# Nanobody mutations against a glycine betaine/proline-binding protein

The target was the substrate-binding protein of a glycine betaine/proline transport system from Pseudomonadota, or possibly one domain of it. The site comprised the C-terminal tail of this sequence and the neighbouring helices and loops.

Target sequence: MAADITIITIDLSFHRAATGLVRATLENFGVATRERLAPHEKAFELFRSGEGDLLCSAWLPSSHGIYLDPIAHEVEKLTVLYRPYAFWGVPDYVPAESVGSIWDLAKPGVVSRMNKRIQGIGPGAGISRFSRKVLEQYDLSRHGYAFENGTLDDCVRAYEQAVEAREWAIVPLWQPQFLHETHHIRTLEDPLGLLGGVDDATLVARKDRLGTLPAAAVEALRTLRPGNGMISSIDYLISRQGRDPVDAAREVGAF

Starting nanobody: QVQLVESGGGLVQTGGSLRLSCAASGRGFRIIAMGWFRQAPGKEREFVSSIWWDGGLIFYANSVKGRFTISRDNAKNTVYLQMNSLKAEDTAVYYCAAKVVSPGSTRLRDYKIYWGQGTQVTVSS

Folding the sequences together gives this model.
Amino acid sequence: MAADITIITIDLSFHRAATGLVRATLENFGVATRERLAPHEKAFELFRSGEGDLLCSAWLPSSHGIYLDPIAHEVEKLTVLYRPYAFWGVPDYVPAESVGSIWDLAKPGVVSRMNKRIQGIGPGAGISRFSRKVLEQYDLSRHGYAFENGTLDDCVRAYEQAVEAREWAIVPLWQPQFLHETHHIRTLEDPLGLLGGVDDATLVARKDRLGTLPAAAVEALRTLRPGNGMISSIDYLISRQGRDPVDAAREVGAF
Amino acid sequence: QVQLVESGGGLVQTGGSLRLSCAASGRGFRIIAMGWFRQAPGKEREFVSSIWWDGGLIFYANSVKGRFTISRDNAKNTVYLQMNSLKAEDTAVYYCAAKVVSPGSTRLRDYKIYWGQGTQVTVSS
């Protein structure tokens, strides 16, 4: 029986973009694949329980390391697909001399103008956990700033609506992400370093499942390194053009 | 500016093999990917295969999977296409392509695609 590989995908569009590439790669070797989508915490629970052969993708060590540590000895890190990082951003029309760092958010002229509702994504995401620490350690809550969890669509829509209205707004975001294809988002400096550093977006496999794959397929996965830009381009096709992730990956790969 | 020099085309019988190569030369460029396209008489140019320079990610058109193998030599800025089990339908002009970032580019979407002159591959029975 040909291998039937289950890929656990964290249910955000850029993770689905990365899975599209993984599936396209495995299909070149005749490997049948299934995708199972789940939010961050559930995705890692499914993977830890053995309900998936691959997980796409673990942002290590900062964002997702806490979820993988309990089974570190049972998994192999096949490749670093891209090198993501998280940040708080503002539209490029917000003057850098006024708002260059997170510390500047407390300045009276900024407090009076900035939309203080910071719309994030799910509570298990690294950016969401980091953002709550940012509010606390930069003491922003006393100036009226508040962080709200939501969906990726909530986060993206809040930013797009603010830009359309030429408002000052903060987006808790990351690279890679499709919004960068259409918007110039200026990163705020984080002098306390609370938003984490650059992670390794890692394709992880259960060790006991790799033997079921052709050796050439495993080697292809070990060399699969598309980078932030390719993932953002595929993410754009998925999120803004409604493309199937595998088809989107193949289109970007075909020039 | 990038220049692409193809070689290896020719006449071959059905079931035969050919190996194409394409070297990229010039100044001030970084290769993102290289690949092969082909154009048969009266048809539009179609994708054959690509290889991405960082990590070696490979794509094939369905019509060539299992028969063609793309590879690269990063040190020589060269891409190769090993074509096996050739069919009459593979007859075409084969074009090398390179997706590159120029020295002045600050974004991935500012890449440029350069094309070779093409090399004829003819498969006869």

Every structure here was predicted, and every binding outcome was computed from those structures rather than measured. All mutations were in the nanobody, numbered sequentially along its chain, and each variant was compared with the baseline, the best design up to that point.

## Around the target's tail and the adjacent loop

A33->M/S50->V, in CDR1 and CDR2, was predicted to impair binding. Both original residues lay against target F255, and S50 also hydrogen-bonded to the backbone of target G253. The variant could not be placed reliably. Losing the hydroxyl or crowding the target's ring could explain this, but neither mutation was isolated.

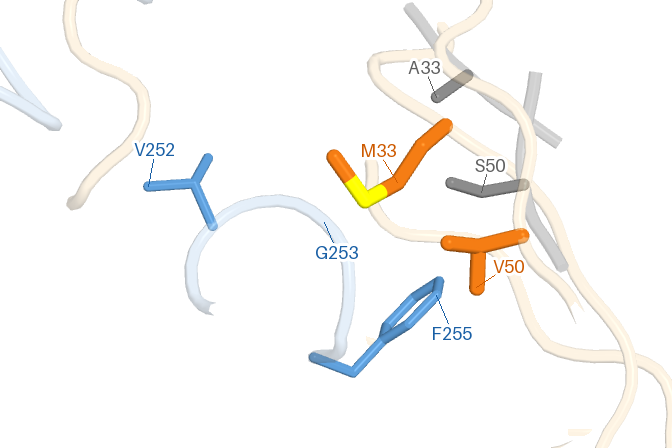
A33->M/S50->V near target V252, G253 and F255, with old side chains gray, new ones orange and target residues blue. The close-ups each come from a single predicted structure, whose polar contacts are dashed; a bond that most other predictions lack is treated as absent in the text.

For S50->Y/R109->H, the prediction was impaired binding. Besides enlarging the serine beside the tail, this replaced a CDR3 arginine that formed a salt bridge with target E181. Histidine is shorter and usually uncharged, so it would be a poor substitute, although no dependable complex emerged to confirm that.

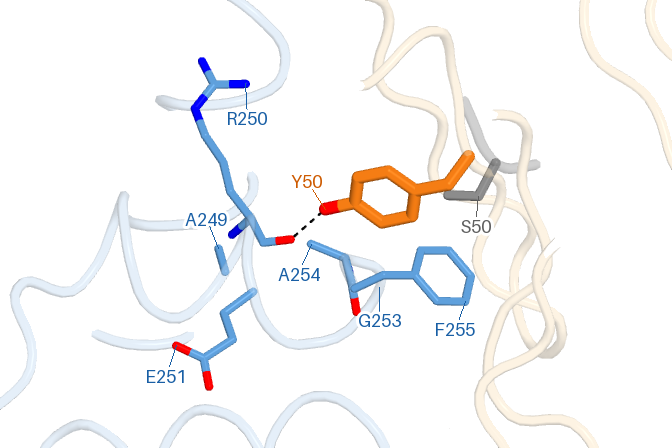
S50->Y beside target R250, G253, A254 and F255.

G55->Y/A97->L was predicted to impair binding. G55 in CDR2 only grazed target T223 and R225, as A97 in CDR3 did target F255. Such marginal contacts did not explain the result, and the variant's placement was uncertain.

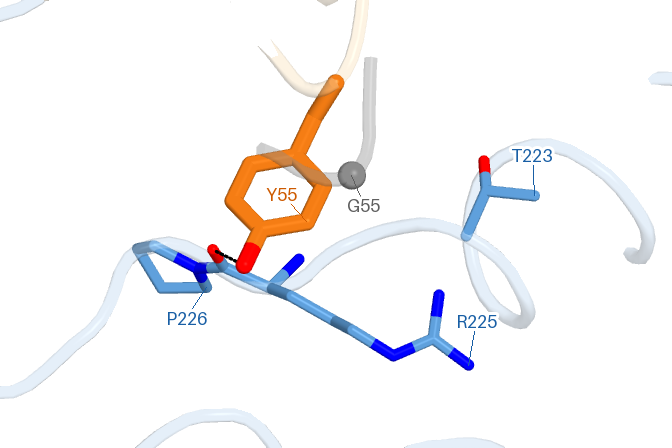
G55->Y with target T223, R225 and P226.

Pairing two CDR2 mutations, S50->T/G55->F, impaired predicted binding. Threonine retains a hydroxyl like the one serine offered target G253, while phenylalanine adds a rigid ring where glycine had skimmed target T223 and R225. Without a trustworthy pose, the loss could not be assigned to either.

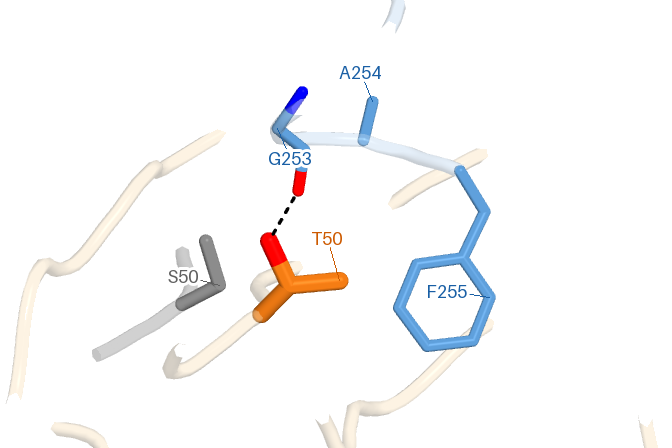
S50->T next to target G253, A254 and F255.

The single CDR3 mutation K99->I was predicted to impair binding. Lysine had rested against target F255, and isoleucine left the binding mode unresolved. Hydrophobicity alone was apparently insufficient here; lysine's reach, flexibility or amino group may have mattered.

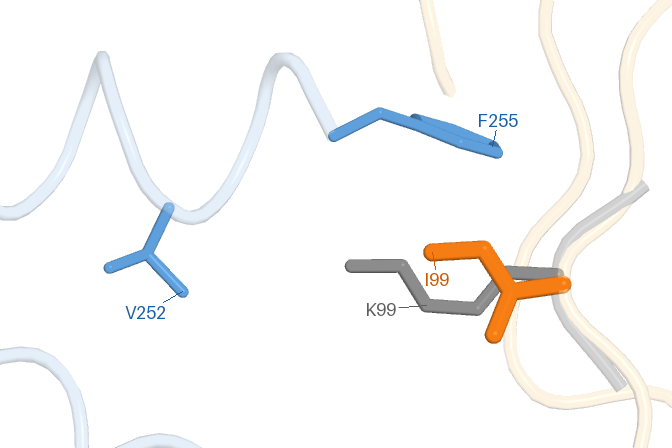
K99->I overlaid on the baseline pose, with target V252 and F255.

With A33->F/K99->Y, modelled binding was impaired. Both positions had contacted target F255, and the variant found no convincing fit. Aromatic rings can stack, but two more around the same phenylalanine may have exceeded the available room.

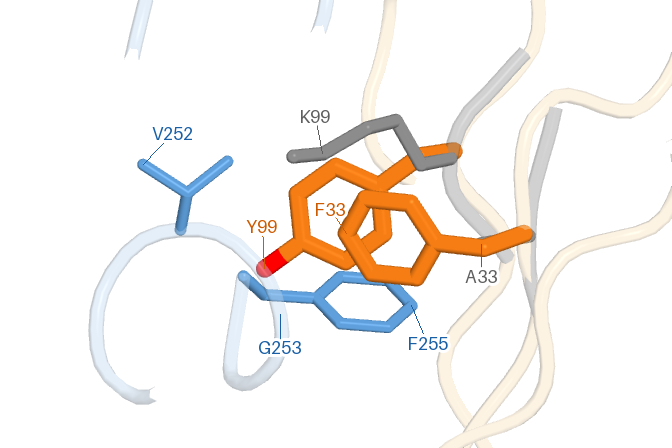
A33->F/K99->Y overlaid on the baseline pose, near target V252, G253 and F255.

## The CDR2 face and its CDR3 neighbours

W52->D/G55->A was predicted to impair binding. W52 had covered target M230, V252 and G253 and hydrogen-bonded to the G253 backbone, whereas G55 made little contact. No reliable pose remained. Aspartate may have been unsuitable because it brings a negative charge to a largely nonpolar patch and normally cannot donate a side-chain hydrogen bond.

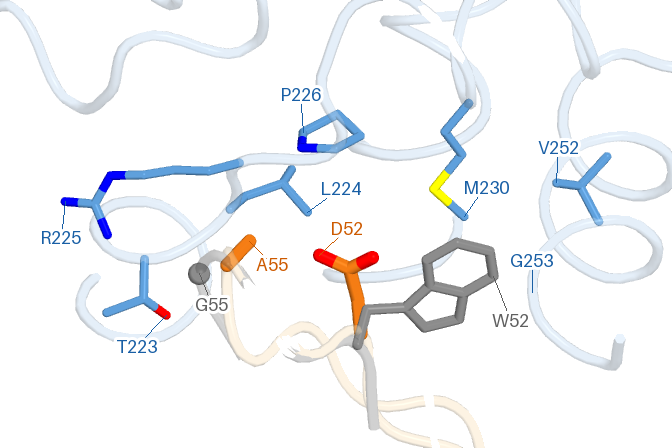
W52->D/G55->A overlaid on the baseline pose, with target T223, R225, M230, V252 and G253.

On its own, L57->Y impaired predicted binding. This CDR2 leucine had nestled against target L21, L224 and M230, a hydrophobic patch suited to an aliphatic side chain. The tyrosine variant could not be positioned with confidence, suggesting that a longer, flat ring with a polar tip fitted poorly.

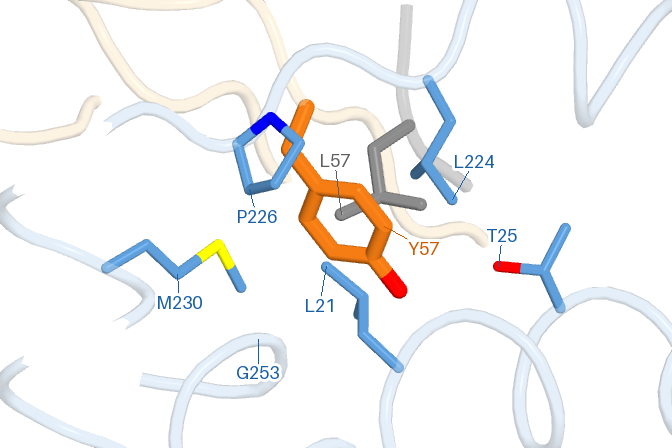
L57->Y among target L21, T25, L224 and M230.

Binding was predicted to be impaired by W52->I/A97->L. Isoleucine stays hydrophobic but lacks a donor to replace tryptophan's bond to target G253, and leucine adds bulk where alanine had just reached target F255. Either could have contributed to the poorly defined complex.

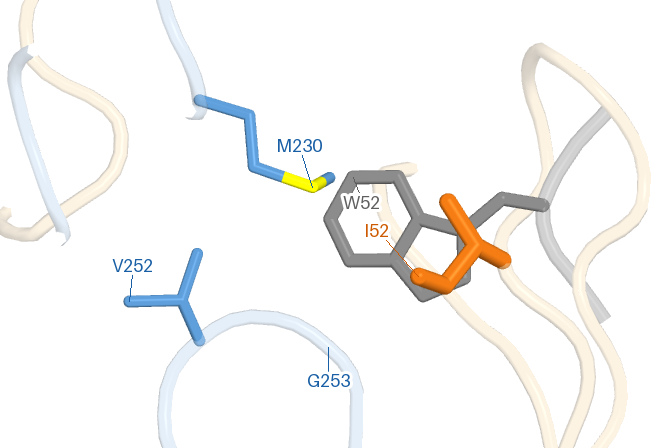
W52->I facing target M230, V252 and G253.

F59->Y/I113->E was predicted to impair binding. F59 in CDR2 had contacted target L21, M230, R250 and G253, while I113 in CDR3 leaned on target F255. Both mutations added polarity at packing positions, a plausible cost, though the new contacts could not be established.

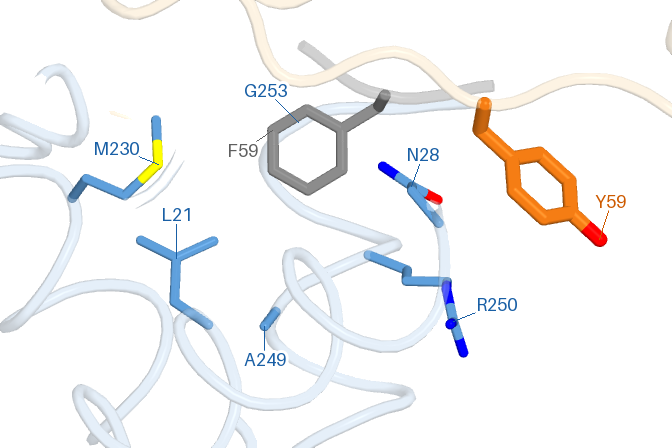
F59->Y with target L21, N28, M230, R250 and G253.

Introducing W52->M/A97->W impaired computed binding, and the nanobody's placement became unclear. Methionine could not reproduce tryptophan's side-chain hydrogen bond to target G253. A tryptophan at position 97 might also have crowded target F255 or the nanobody's own loops.

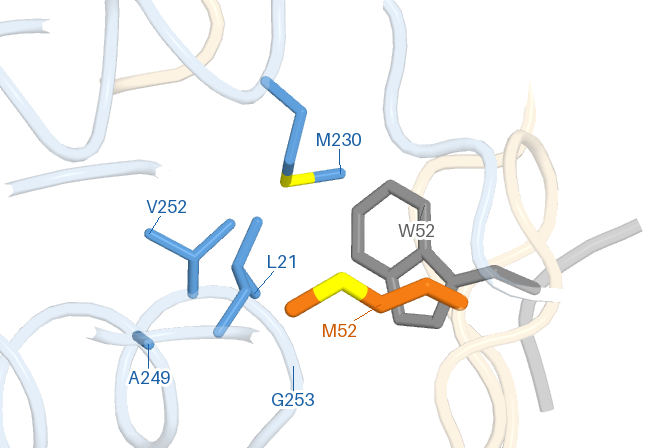
W52->M near target L21, M230, V252 and G253.

S50->Y alone was predicted to impair binding, so the earlier R109 mutation was not needed for a loss. Serine had fitted against target F255 while bonding to target G253, but tyrosine yielded no credible arrangement. Its hydroxyl sits beyond a large ring, probably too much bulk for this spot.

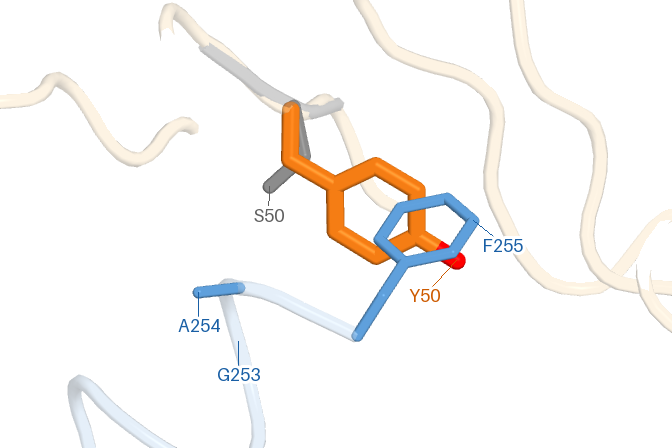
S50->Y overlaid on the baseline pose, beside target G253, A254 and F255.

In CDR3, K99->F/L108->S impaired predicted binding. The original side chains had touched target F255 and G229, respectively. The variant lost both lysine's amino group and leucine's nonpolar surface, and its pose was too uncertain to separate the effects.

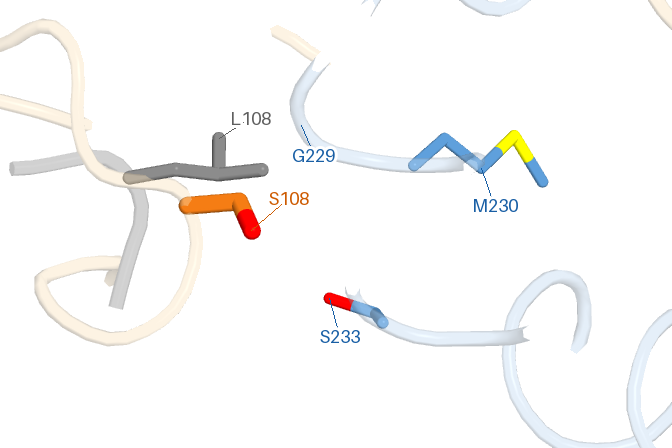
L108->S overlaid on the baseline pose, with target G229, M230 and S233.

W52->N/D54->Q, both in CDR2, was predicted to improve binding and became the baseline. N52 gave up tryptophan's packing but kept the hydrogen bond to the backbone of target G253. Unlike aspartate, isoleucine and methionine, asparagine shares tryptophan's ability to donate such a bond, which may have mattered more than size. D54 had brushed target R225, and Q54 lightly touched both that residue and target T223.

The pose also shifted. Nanobody L57 gained contact with target T25, nanobody F59 reached target A254, and nanobody K99 bonded to the backbone of target E251. In exchange, framework F47 lost target A254, L57 lost target L224, and S50 lost its bond to target G253. Neither mutation could be credited separately for this rearrangement.

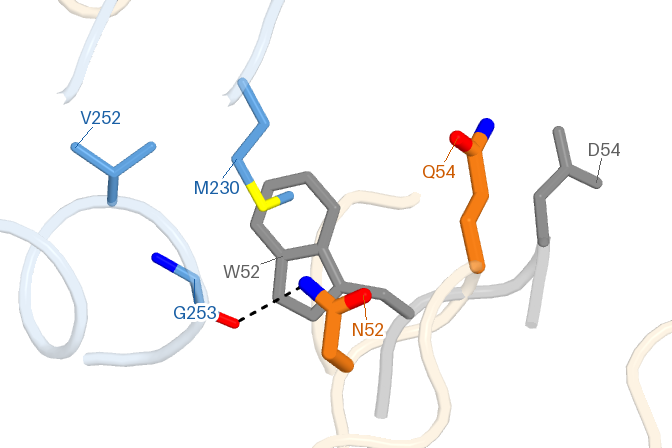
W52->N/D54->Q with target M230, V252 and G253.

## Side chains facing the target's loops

On this baseline, K99->A was predicted to impair binding severely. Lysine had hydrogen-bonded to the backbones of target E251 and A254 while lying against target F255. Alanine's methyl group offers neither those bonds nor that reach, and no well-defined complex remained. Together with the isoleucine, tyrosine and phenylalanine variants, this suggested a need for a long, flexible chain ending in a donor.

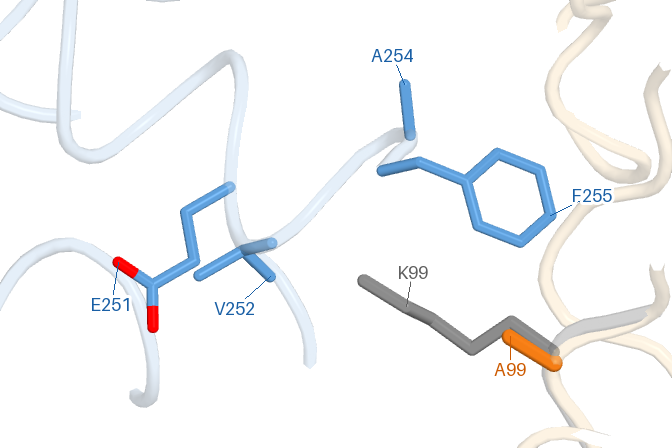
K99->A overlaid on the baseline pose, near target E251, V252, A254 and F255.

G55->M improved predicted binding and was carried forward. Glycine had hardly reached target T223, L224 and R225, whereas methionine settled against target L21, L224, R225, P226 and M230. Its flexible, nonpolar chain probably filled unused space on this patch. Alanine may have been too short and the aromatics too rigid, but those came with other mutations on an earlier baseline.

Elsewhere, nanobody L57 regained target L224, and nanobody K65 and R107 bonded to the backbones of target N28 and E181, respectively. In CDR3, T106 lost its contacts with target G229 and S233, and L108 lost a backbone hydrogen bond to target E181.

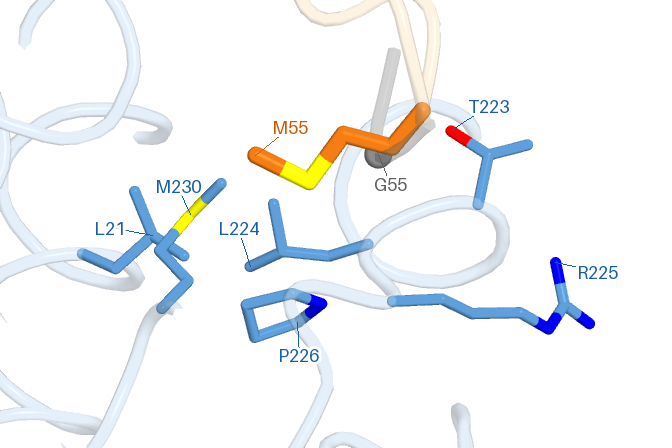
G55->M among target L21, L224, R225, P226 and M230.

M34->Y/S50->T was predicted to improve binding, and both mutations were kept. In the baseline, S50 simply rested against target F255; T50 preserved that contact and added a hydrogen bond to its backbone. Position 34 in CDR1 only grazed target F255 before and after. Nanobody I32 also gained contact with target G253, and nanobody R109 added hydrogen bonds to target E181 and S233.

Threonine's new bond offered a plausible explanation, but an indirect effect of Y34 could not be excluded. S50->T had earlier been part of an unfavourable pair with G55->F, so the accompanying mutation or the baseline evidently mattered.

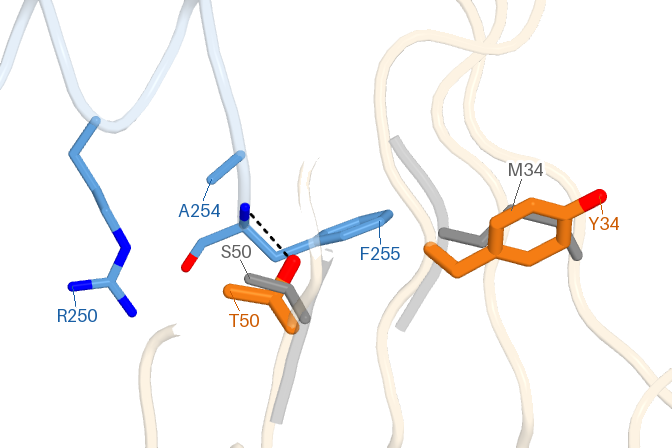
M34->Y/S50->T beside target R250, A254 and F255.

## The whole interface

The best design carried M34->Y/S50->T/W52->N/D54->Q/G55->M and was predicted to bind far better than the starting nanobody.

Final sequence: QVQLVESGGGLVQTGGSLRLSCAASGRGFRIIAYGWFRQAPGKEREFVSTINWQMGLIFYANSVKGRFTISRDNAKNTVYLQMNSLKAEDTAVYYCAAKVVSPGSTRLRDYKIYWGQGTQVTVSS

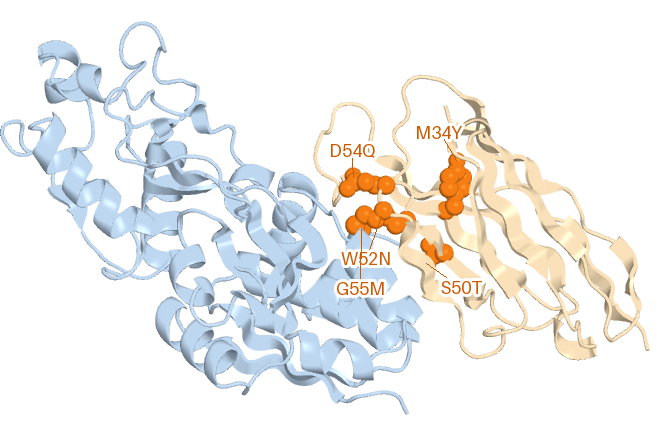
The final complex, with the target pale blue, the nanobody pale orange and side chains that differ from the start as orange spheres.

The predictions favoured a nanobody that surrounded target F255, here with A33, F37, F47, T50, A97, K99 and I113, while hydrogen-bonding to the tail's backbone. Those bonds came from a small hydroxyl side chain at position 50, a neutral donor at 52 and lysine at 99.

Beside the tail, the favoured CDR2 had flexible or aliphatic hydrophobes at 55 and 57 against target L224 and its neighbours, phenylalanine at 59, and Q54 bonding to the backbones of target R225 and P226. In CDR3, L108 covered target M230 and V252, Y111 bonded to target E251, and R109 paired with target E181, although none of these was tested alone.

The clearest things to avoid were replacing K99 and putting tyrosine at 50 or 57. Less certainly, because the mutations came in pairs, the predictions also disfavoured bulk at 33 or 97, side chains without a donor at 52, and added polarity at 59, 108 or 113.